Student: This site, on an RNA polymerase sigma-70 region 2 domain-containing protein from Bacteroidales, mixes greasy helical surfaces with lysines and arginines. How can an antibody Fv bury the first while accommodating the second?

The target is: MNSESDIRNFNNLFNEYYSRFVRFAMGYLKDRPVAEDFVSEAFTLYWENRENLLPNTNAPAYILTIVKNKCINHLHHEQIRLRTEKPISAITFII

The starting Fv is: VH: QVQLVESGGGLIQPGGSLRLSCAVSGFEFALNYYTWVRQAPGKGLEWVSVIEIDNTRTYADSVVGRFTISRDNSKNTLYLQMNSLRAEDTAVYYCASTDFSTGYGHLLEYWGQGTLVTVSS VL: DIQMTQSPSTLSASVGDRVTITCRASQSISNRLAWYQQKPGKAPKLLIYDATSLQSGVPSRFSGSGSGTEFTLTISSLQPDDFATYYCQQYDPFSPVTFGQGTKVDIK

The two are predicted to dock like this:
Amino acid sequence: MNSESDIRNFNNLFNEYYSRFVRFAMGYLKDRPVAEDFVSEAFTLYWENRENLLPNTNAPAYILTIVKNKCINHLHHEQIRLRTEKPISAITFII
Amino acid sequence: QVQLVESGGGLIQPGGSLRLSCAVSGFEFALNYYTWVRQAPGKGLEWVSVIEIDNTRTYADSVVGRFTISRDNSKNTLYLQMNSLRAEDTAVYYCASTDFSTGYGHLLEYWGQGTLVTVSS
Amino acid sequence: DIQMTQSPSTLSASVGDRVTITCRASQSISNRLAWYQQKPGKAPKLLIYDATSLQSGVPSRFSGSGSGTEFTLTISSLQPDDFATYYCQQYDPFSPVTFGQGTKVDIK
């Protein structure tokens, strides 16, 4: 069962950053439905993994990095490896 | 109103070390990329290093192994630790960035005034 | 890494001239190309981003064109304030940033 505090914090993050992260994604993409899907997926991944994150994790930076990686992967589908990518890790985003 | 202000430049002998600082305001500091660019006297612009939102660091071949980019999100400050300095590292060093919400990654929209590093015997 | 080659290295021009500077990338960078103006003793100033988009506050006499590997900065009618050095920069998301070597625009 999710706490009221967890839900309030998630809603605050979503309200503050959702449209700004869609605009970020649109800088890579030209397809708003795809950009909105990627941002929604990033917030979902954050919610699902929130208990595994270190206490001092910068949540907006974590979510934004997921969005960036989804955009980068979309640009270089199929046959092309990302040049500098590593799997996203909670440890990487310590404030 | 975004502002970037470099400091820490000066005169140093070859083999020495310096740490440059870039104080940043007007941004959500943790949500942006930060880049160091240098310019030797009378020469063009040379990219030095970038620190990503996830703190991934990338360096130019000319400085890898000697320079370290870092940041302190609690102080809104970007750093460049320069070790084993050489005469060819003599340059004005700029920090630069853009607002993340523009979606333009490593575009360099805002620049500091620069800080001079002179490496000379 | 992506090499950026600017031409010419230097040009001389008079007020009112149409000035054209070109930048070539060693591989496609789509539209990920910026143009900067730099005056002596000053930091570079962004003029054009995404190859063709004019940065806020930049006079409309500046324009950019091109995509892929070939890009052009045009000043339609050169003004006294435009005598400076100009740099192109690529920011392809899969490569480290690189700059062209610069084009100095001098008074004739």

Tutor: The structures and binding changes here come from a computational model, not from measurement. Each step is compared with the baseline, the best design so far. Binder residues are marked HC (heavy chain) or LC (light chain), numbered sequentially along each; unmarked residues are the target's.

Student: With HC Phe100 to Leu, LC Asp92 to Thr and LC Phe94 to Gly, does the binder become less sticky?

Tutor: Yes, much less sticky, the model predicts. In CDR-H3, HC Phe100 lies against Arg20, Phe21, Phe24 and Leu64; leucine keeps only Phe24 and Leu64. In CDR-L3, glycine abandons Ile72, Leu75 and His76, while LC position 92 has no steady contact either way. The pose also shifts. Lost hydrophobic burial is a likely cause, though the substitutions share the blame.

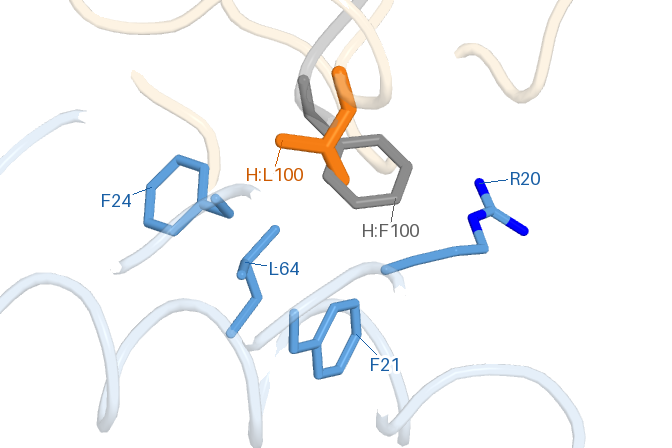
HC Phe100 to Leu beside Arg20, Phe21, Phe24 and Leu64, with the old side chain gray, the new one orange and target residues blue. Only one of the repeated predictions is pictured each time, with dashes for its possible hydrogen bonds; a bond that most other predictions lack is treated as absent in the text.

Student: Would HC Gly105 to Leu, LC Ser30 to Asp and LC Phe94 to Leu bind less well than the baseline?

Tutor: No, it is predicted to bind better. HC Gly105 in CDR-H3 only grazes Tyr28, whereas leucine covers Phe24, Gly27 and Tyr28. LC Asp30 in CDR-L1 forms a salt bridge with Lys30, where serine had no steady partner. LC Leu94 gives up Ile72 but keeps Leu75 and His76. Added burial and charge pairing may both help, and all three substitutions enter the baseline.

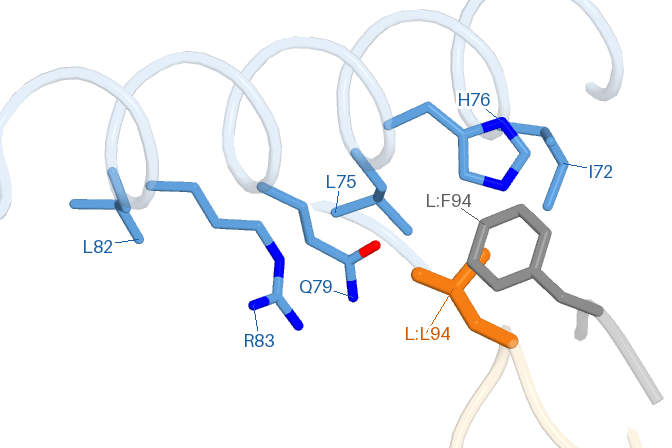
LC Phe94 to Leu near Ile72, Leu75 and His76.

Student: Sort HC Gly103 to Val, HC Leu105 to Arg and LC Pro93 to Arg: stronger binder, weaker binder or no change?

Tutor: A far weaker binder, by prediction. HC Val103 reaches Met26, and both arginines hydrogen-bond to Tyr28, but HC position 105 loses Phe24 and Gly27. New hydrogen bonds may not repay bringing positive charges onto a greasy patch near Lys30.

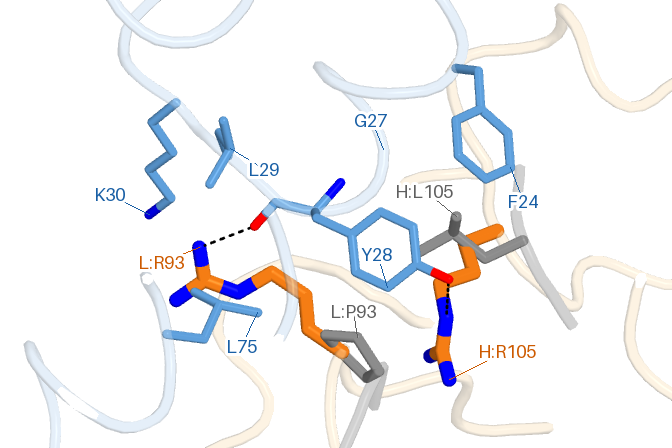
LC Pro93 to Arg and HC Leu105 to Arg around Phe24, Gly27, Tyr28, Lys30 and Leu75.

Student: Would HC Phe100 to Asn disrupt binding?

Tutor: Yes, modelled binding suffers. Asparagine retains Phe24 but loses Arg20, Phe21 and Leu64. This lone substitution suggests that a small polar amide cannot replace the ring's broad nonpolar surface.

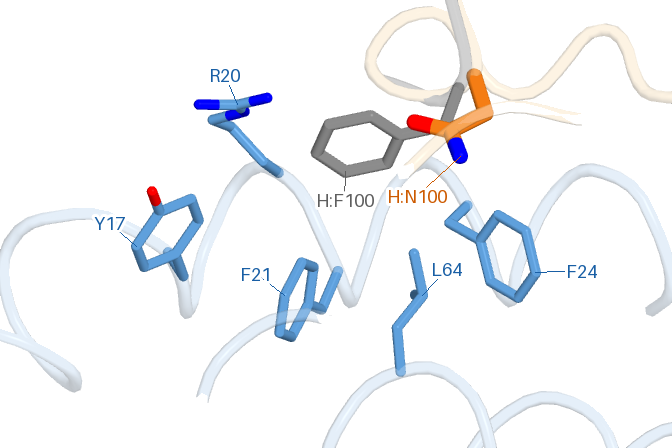
HC Phe100 to Asn among Tyr17, Arg20, Phe21, Phe24 and Leu64.

Student: Do HC Tyr33 to Phe, HC Ser101 to Val and LC Asp30 to Leu leave affinity intact?

Tutor: No, predicted affinity drops. HC position 33 in CDR-H1 loses its Phe24 contact and its hydrogen bond to Tyr28. HC Val101 touches Arg23, but lacks the serine's backbone hydrogen bond to it and its contact with Arg20. LC Leu30 forfeits the Lys30 salt bridge. Which loss matters is unresolved.

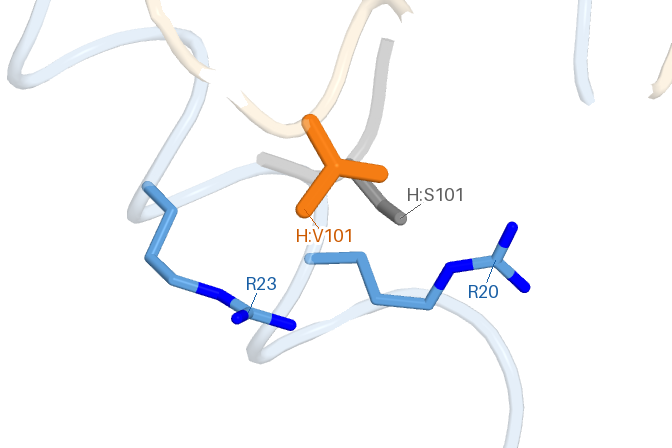
HC Ser101 to Val beside Arg20 and Arg23.

Student: What would you expect from HC Leu31 to Pro?

Tutor: Expect weaker binding, likely. This CDR-H1 leucine nestles among Tyr17, Pro60, Ala61 and Leu64, while proline reaches only Ala61. It probably leaves that hydrophobic patch underfilled, and it also restricts the backbone.

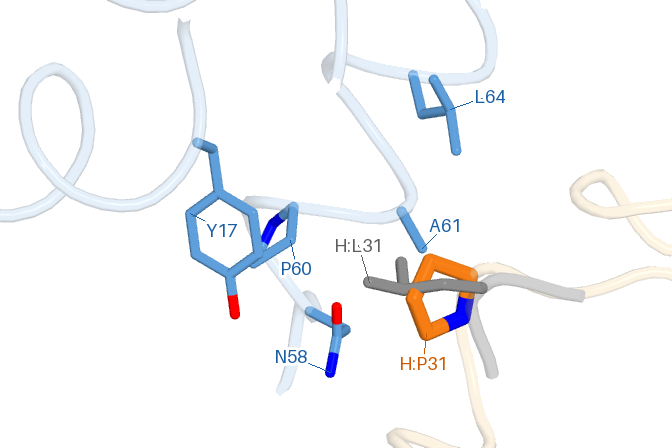
HC Leu31 to Pro near Tyr17, Pro60, Ala61 and Leu64.

Student: Does HC Tyr34 to Met make the binder less sticky?

Tutor: No, it becomes stickier in the model, and methionine joins the baseline. Neither residue has a steady target contact at this CDR-H1 position. Elsewhere, HC Phe100 gains Tyr17 and LC Pro93 loses Leu75. The effect may be indirect, since the contacts don't clearly explain it.

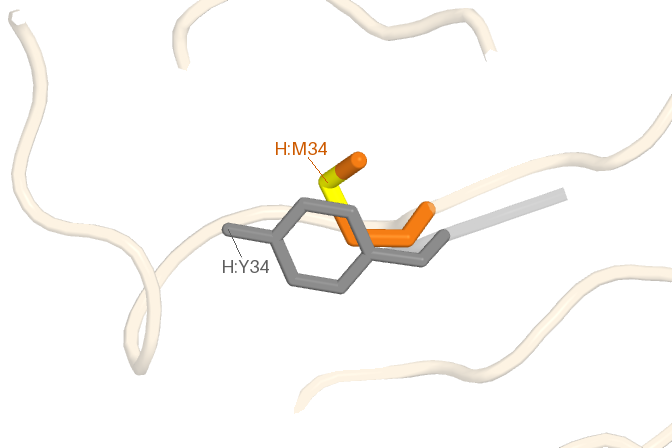
HC Tyr34 to Met, with no target residue close enough to be drawn.

Student: Would HC Phe100 to Pro bind less well?

Tutor: Yes, far less well, according to the prediction. Tyr17, Arg20, Phe21 and Leu64 all slip away, leaving Phe24. Proline is nonpolar, but presumably too short to span this pocket, and it may distort the loop.

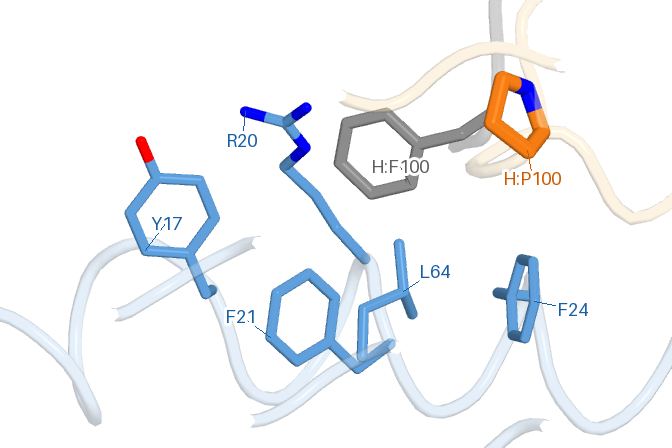
HC Phe100 to Pro amid Tyr17, Arg20, Phe21, Phe24 and Leu64.

Student: Which bin takes HC Thr56 to Trp: stronger, weaker or no change?

Tutor: Essentially no change is predicted, so threonine stays. Both side chains merely brush Lys68 from CDR-H2. Extra bulk seems to earn little when it finds nothing to cover.

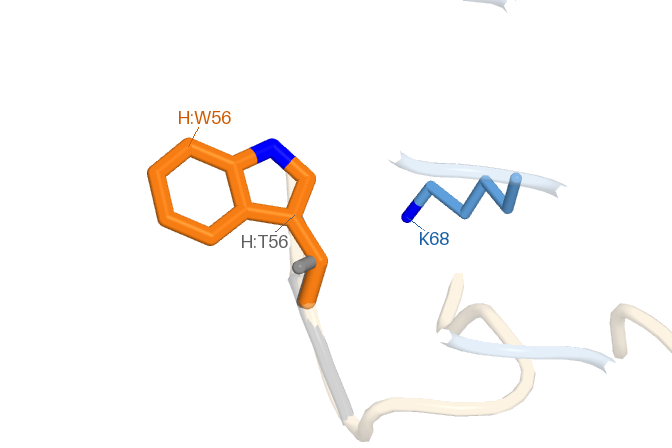
HC Thr56 to Trp near Lys68.

Student: Would HC Phe100 to Met, HC Leu105 to Phe and LC Arg32 to Glu disrupt binding?

Tutor: Yes, computed binding weakens. HC Met100 keeps the pocket except for Tyr17, and HC Phe105 touches the same residues as leucine. In CDR-L1, LC Glu32 turns a like-charge encounter with Lys30 into a salt bridge, but sacrifices arginine's hydrogen bond to the Gly27 backbone. That bond or the aromatic fit at HC position 100 may outweigh the new charge pair.

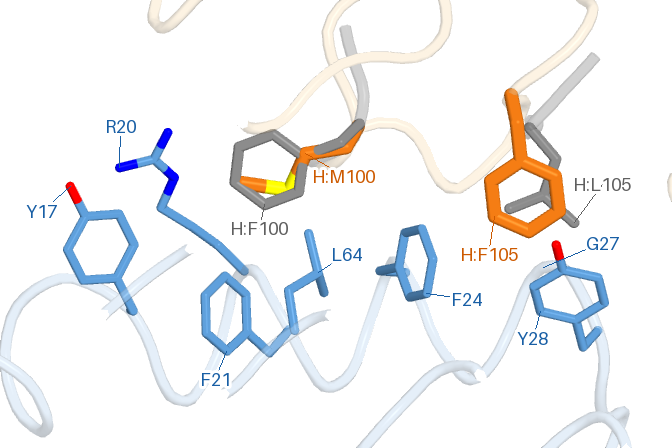
HC Phe100 to Met and HC Leu105 to Phe against Tyr17, Arg20, Phe21, Phe24, Gly27, Tyr28 and Leu64.

Student: Does HC Ile53 to Thr leave affinity intact?

Tutor: No, predicted affinity falls. Both residues meet Leu64 from CDR-H2, so lost partners don't explain it. Perhaps the smaller, hydroxyl-bearing threonine covers that leucine less favorably.

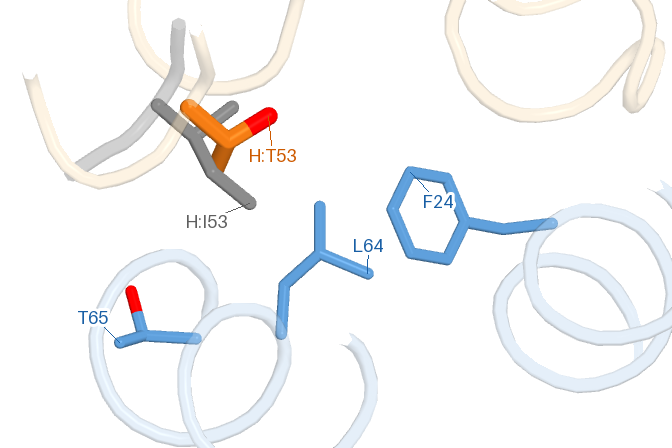
HC Ile53 to Thr near Phe24, Leu64 and Thr65.

Student: What would you expect from HC Leu31 to Ile, HC Phe100 to Gln and HC Leu105 to Ala?

Tutor: Expect much weaker binding, probably. HC Ile31 loses Tyr17 and Leu64, HC Gln100 holds only Phe24, and HC Ala105 holds only Tyr28. Hydrophobic contact thins at all these positions together, so none can be singled out.

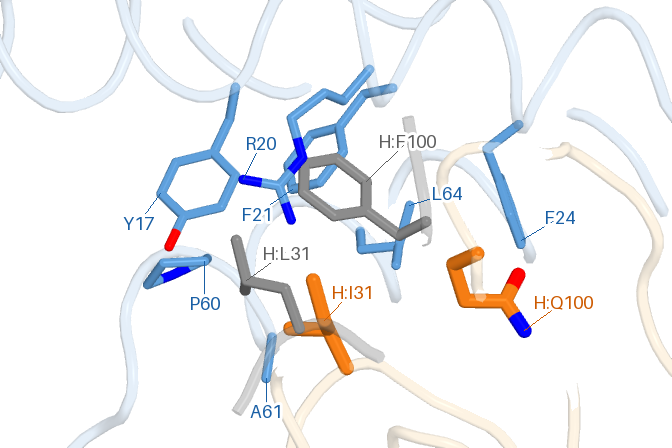
HC Leu31 to Ile and HC Phe100 to Gln near Tyr17, Arg20, Phe21, Phe24, Pro60, Ala61 and Leu64.

Student: Is the binder less sticky with LC Pro93 to Ile?

Tutor: Yes, less sticky in the model. Isoleucine still rests against Tyr28, but neighboring LC Leu94 loses Leu75. Proline's rigid backbone may help hold CDR-L3 in place.

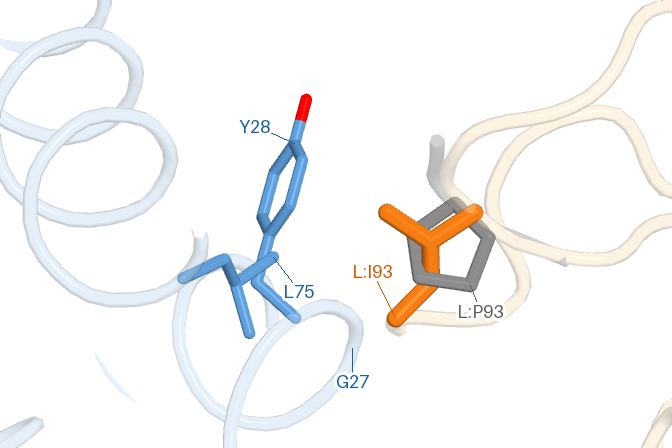
LC Pro93 to Ile near Gly27, Tyr28 and Leu75.

Student: Would HC Glu28 to Asp, HC Leu105 to Pro and LC Asp92 to Ser bind less well?

Tutor: Yes, the prediction is weaker binding. In CDR-H1, the shorter HC Asp28 keeps the Arg20 salt bridge but loses both packing and a hydrogen bond with Tyr17. HC Pro105 loses Gly27, and LC position 92 still has no steady partner. Reduced reach at either HC position could be responsible.

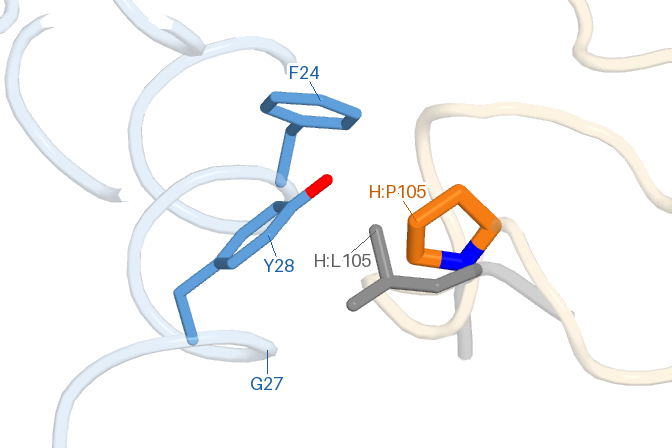
HC Leu105 to Pro beside Phe24, Gly27 and Tyr28.

Student: Sort HC Tyr33 to Glu: stronger, weaker or no change?

Tutor: About no change, by prediction, and tyrosine stays. Glutamate gives up the Phe24 contact and the Tyr28 hydrogen bond without finding a steady partner. Those interactions look dispensable, which suggests that the earlier loss involving HC Phe33 owed more to the accompanying substitutions.

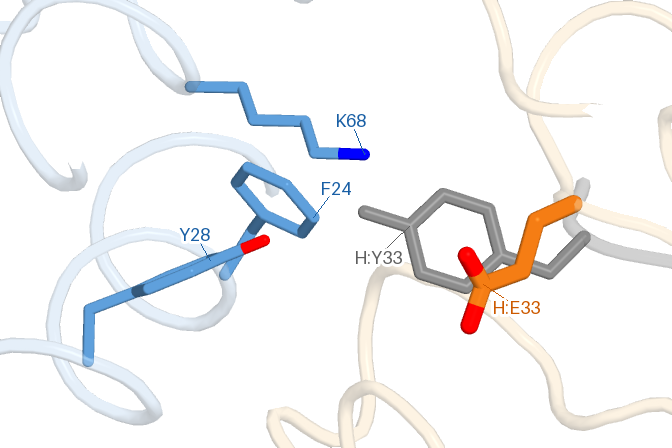
HC Tyr33 to Glu near Phe24, Tyr28 and Lys68.

Student: Which design comes out best overall?

Tutor: The one carrying HC Tyr34 to Met, HC Gly105 to Leu, LC Ser30 to Asp and LC Phe94 to Leu. It is predicted to bind better than the start, with a confidently modelled interface.

Its sequence is: VH: QVQLVESGGGLIQPGGSLRLSCAVSGFEFALNYMTWVRQAPGKGLEWVSVIEIDNTRTYADSVVGRFTISRDNSKNTLYLQMNSLRAEDTAVYYCASTDFSTGYLHLLEYWGQGTLVTVSS VL: DIQMTQSPSTLSASVGDRVTITCRASQSIDNRLAWYQQKPGKAPKLLIYDATSLQSGVPSRFSGSGSGTEFTLTISSLQPDDFATYYCQQYDPLSPVTFGQGTKVDIK

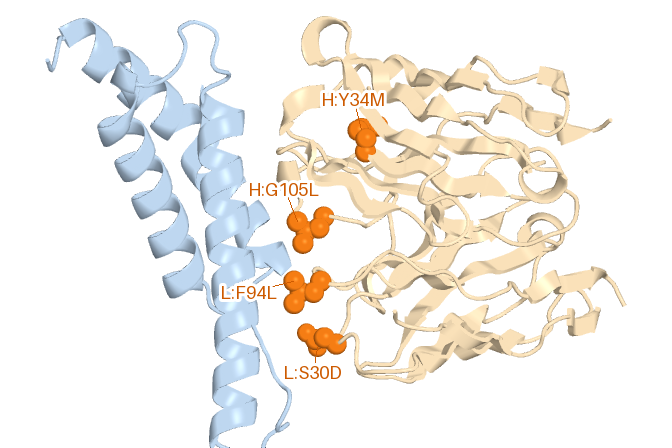
The final complex, with the target pale blue, the binder pale orange and side chains that differ from the start as orange spheres.

Student: So what does this target want from a binder?

Tutor: The predictions favor a well-filled hydrophobic core: phenylalanine at HC position 100 among Tyr17, Arg20, Phe21, Phe24 and Leu64, flanked by HC Leu31 and HC Ile53. They also favor LC Pro93 against Tyr28 and, away from the contact surface, HC Met34. HC Leu105 over Phe24, Gly27 and Tyr28 looks useful, though it never changes alone.

Around that core, the best design pairs acids with target bases: HC Glu28 with Arg20, HC Glu52 and HC Asp54 with Lys68, and LC Asp30 with Lys30. Their individual worth is untested. HC positions 33 and 56 tolerate the single substitutions tried. The predictions argue against shrinking core side chains, making them polar, swapping in proline at HC positions 31 or 100 and, more tentatively, crowding arginines around Tyr28.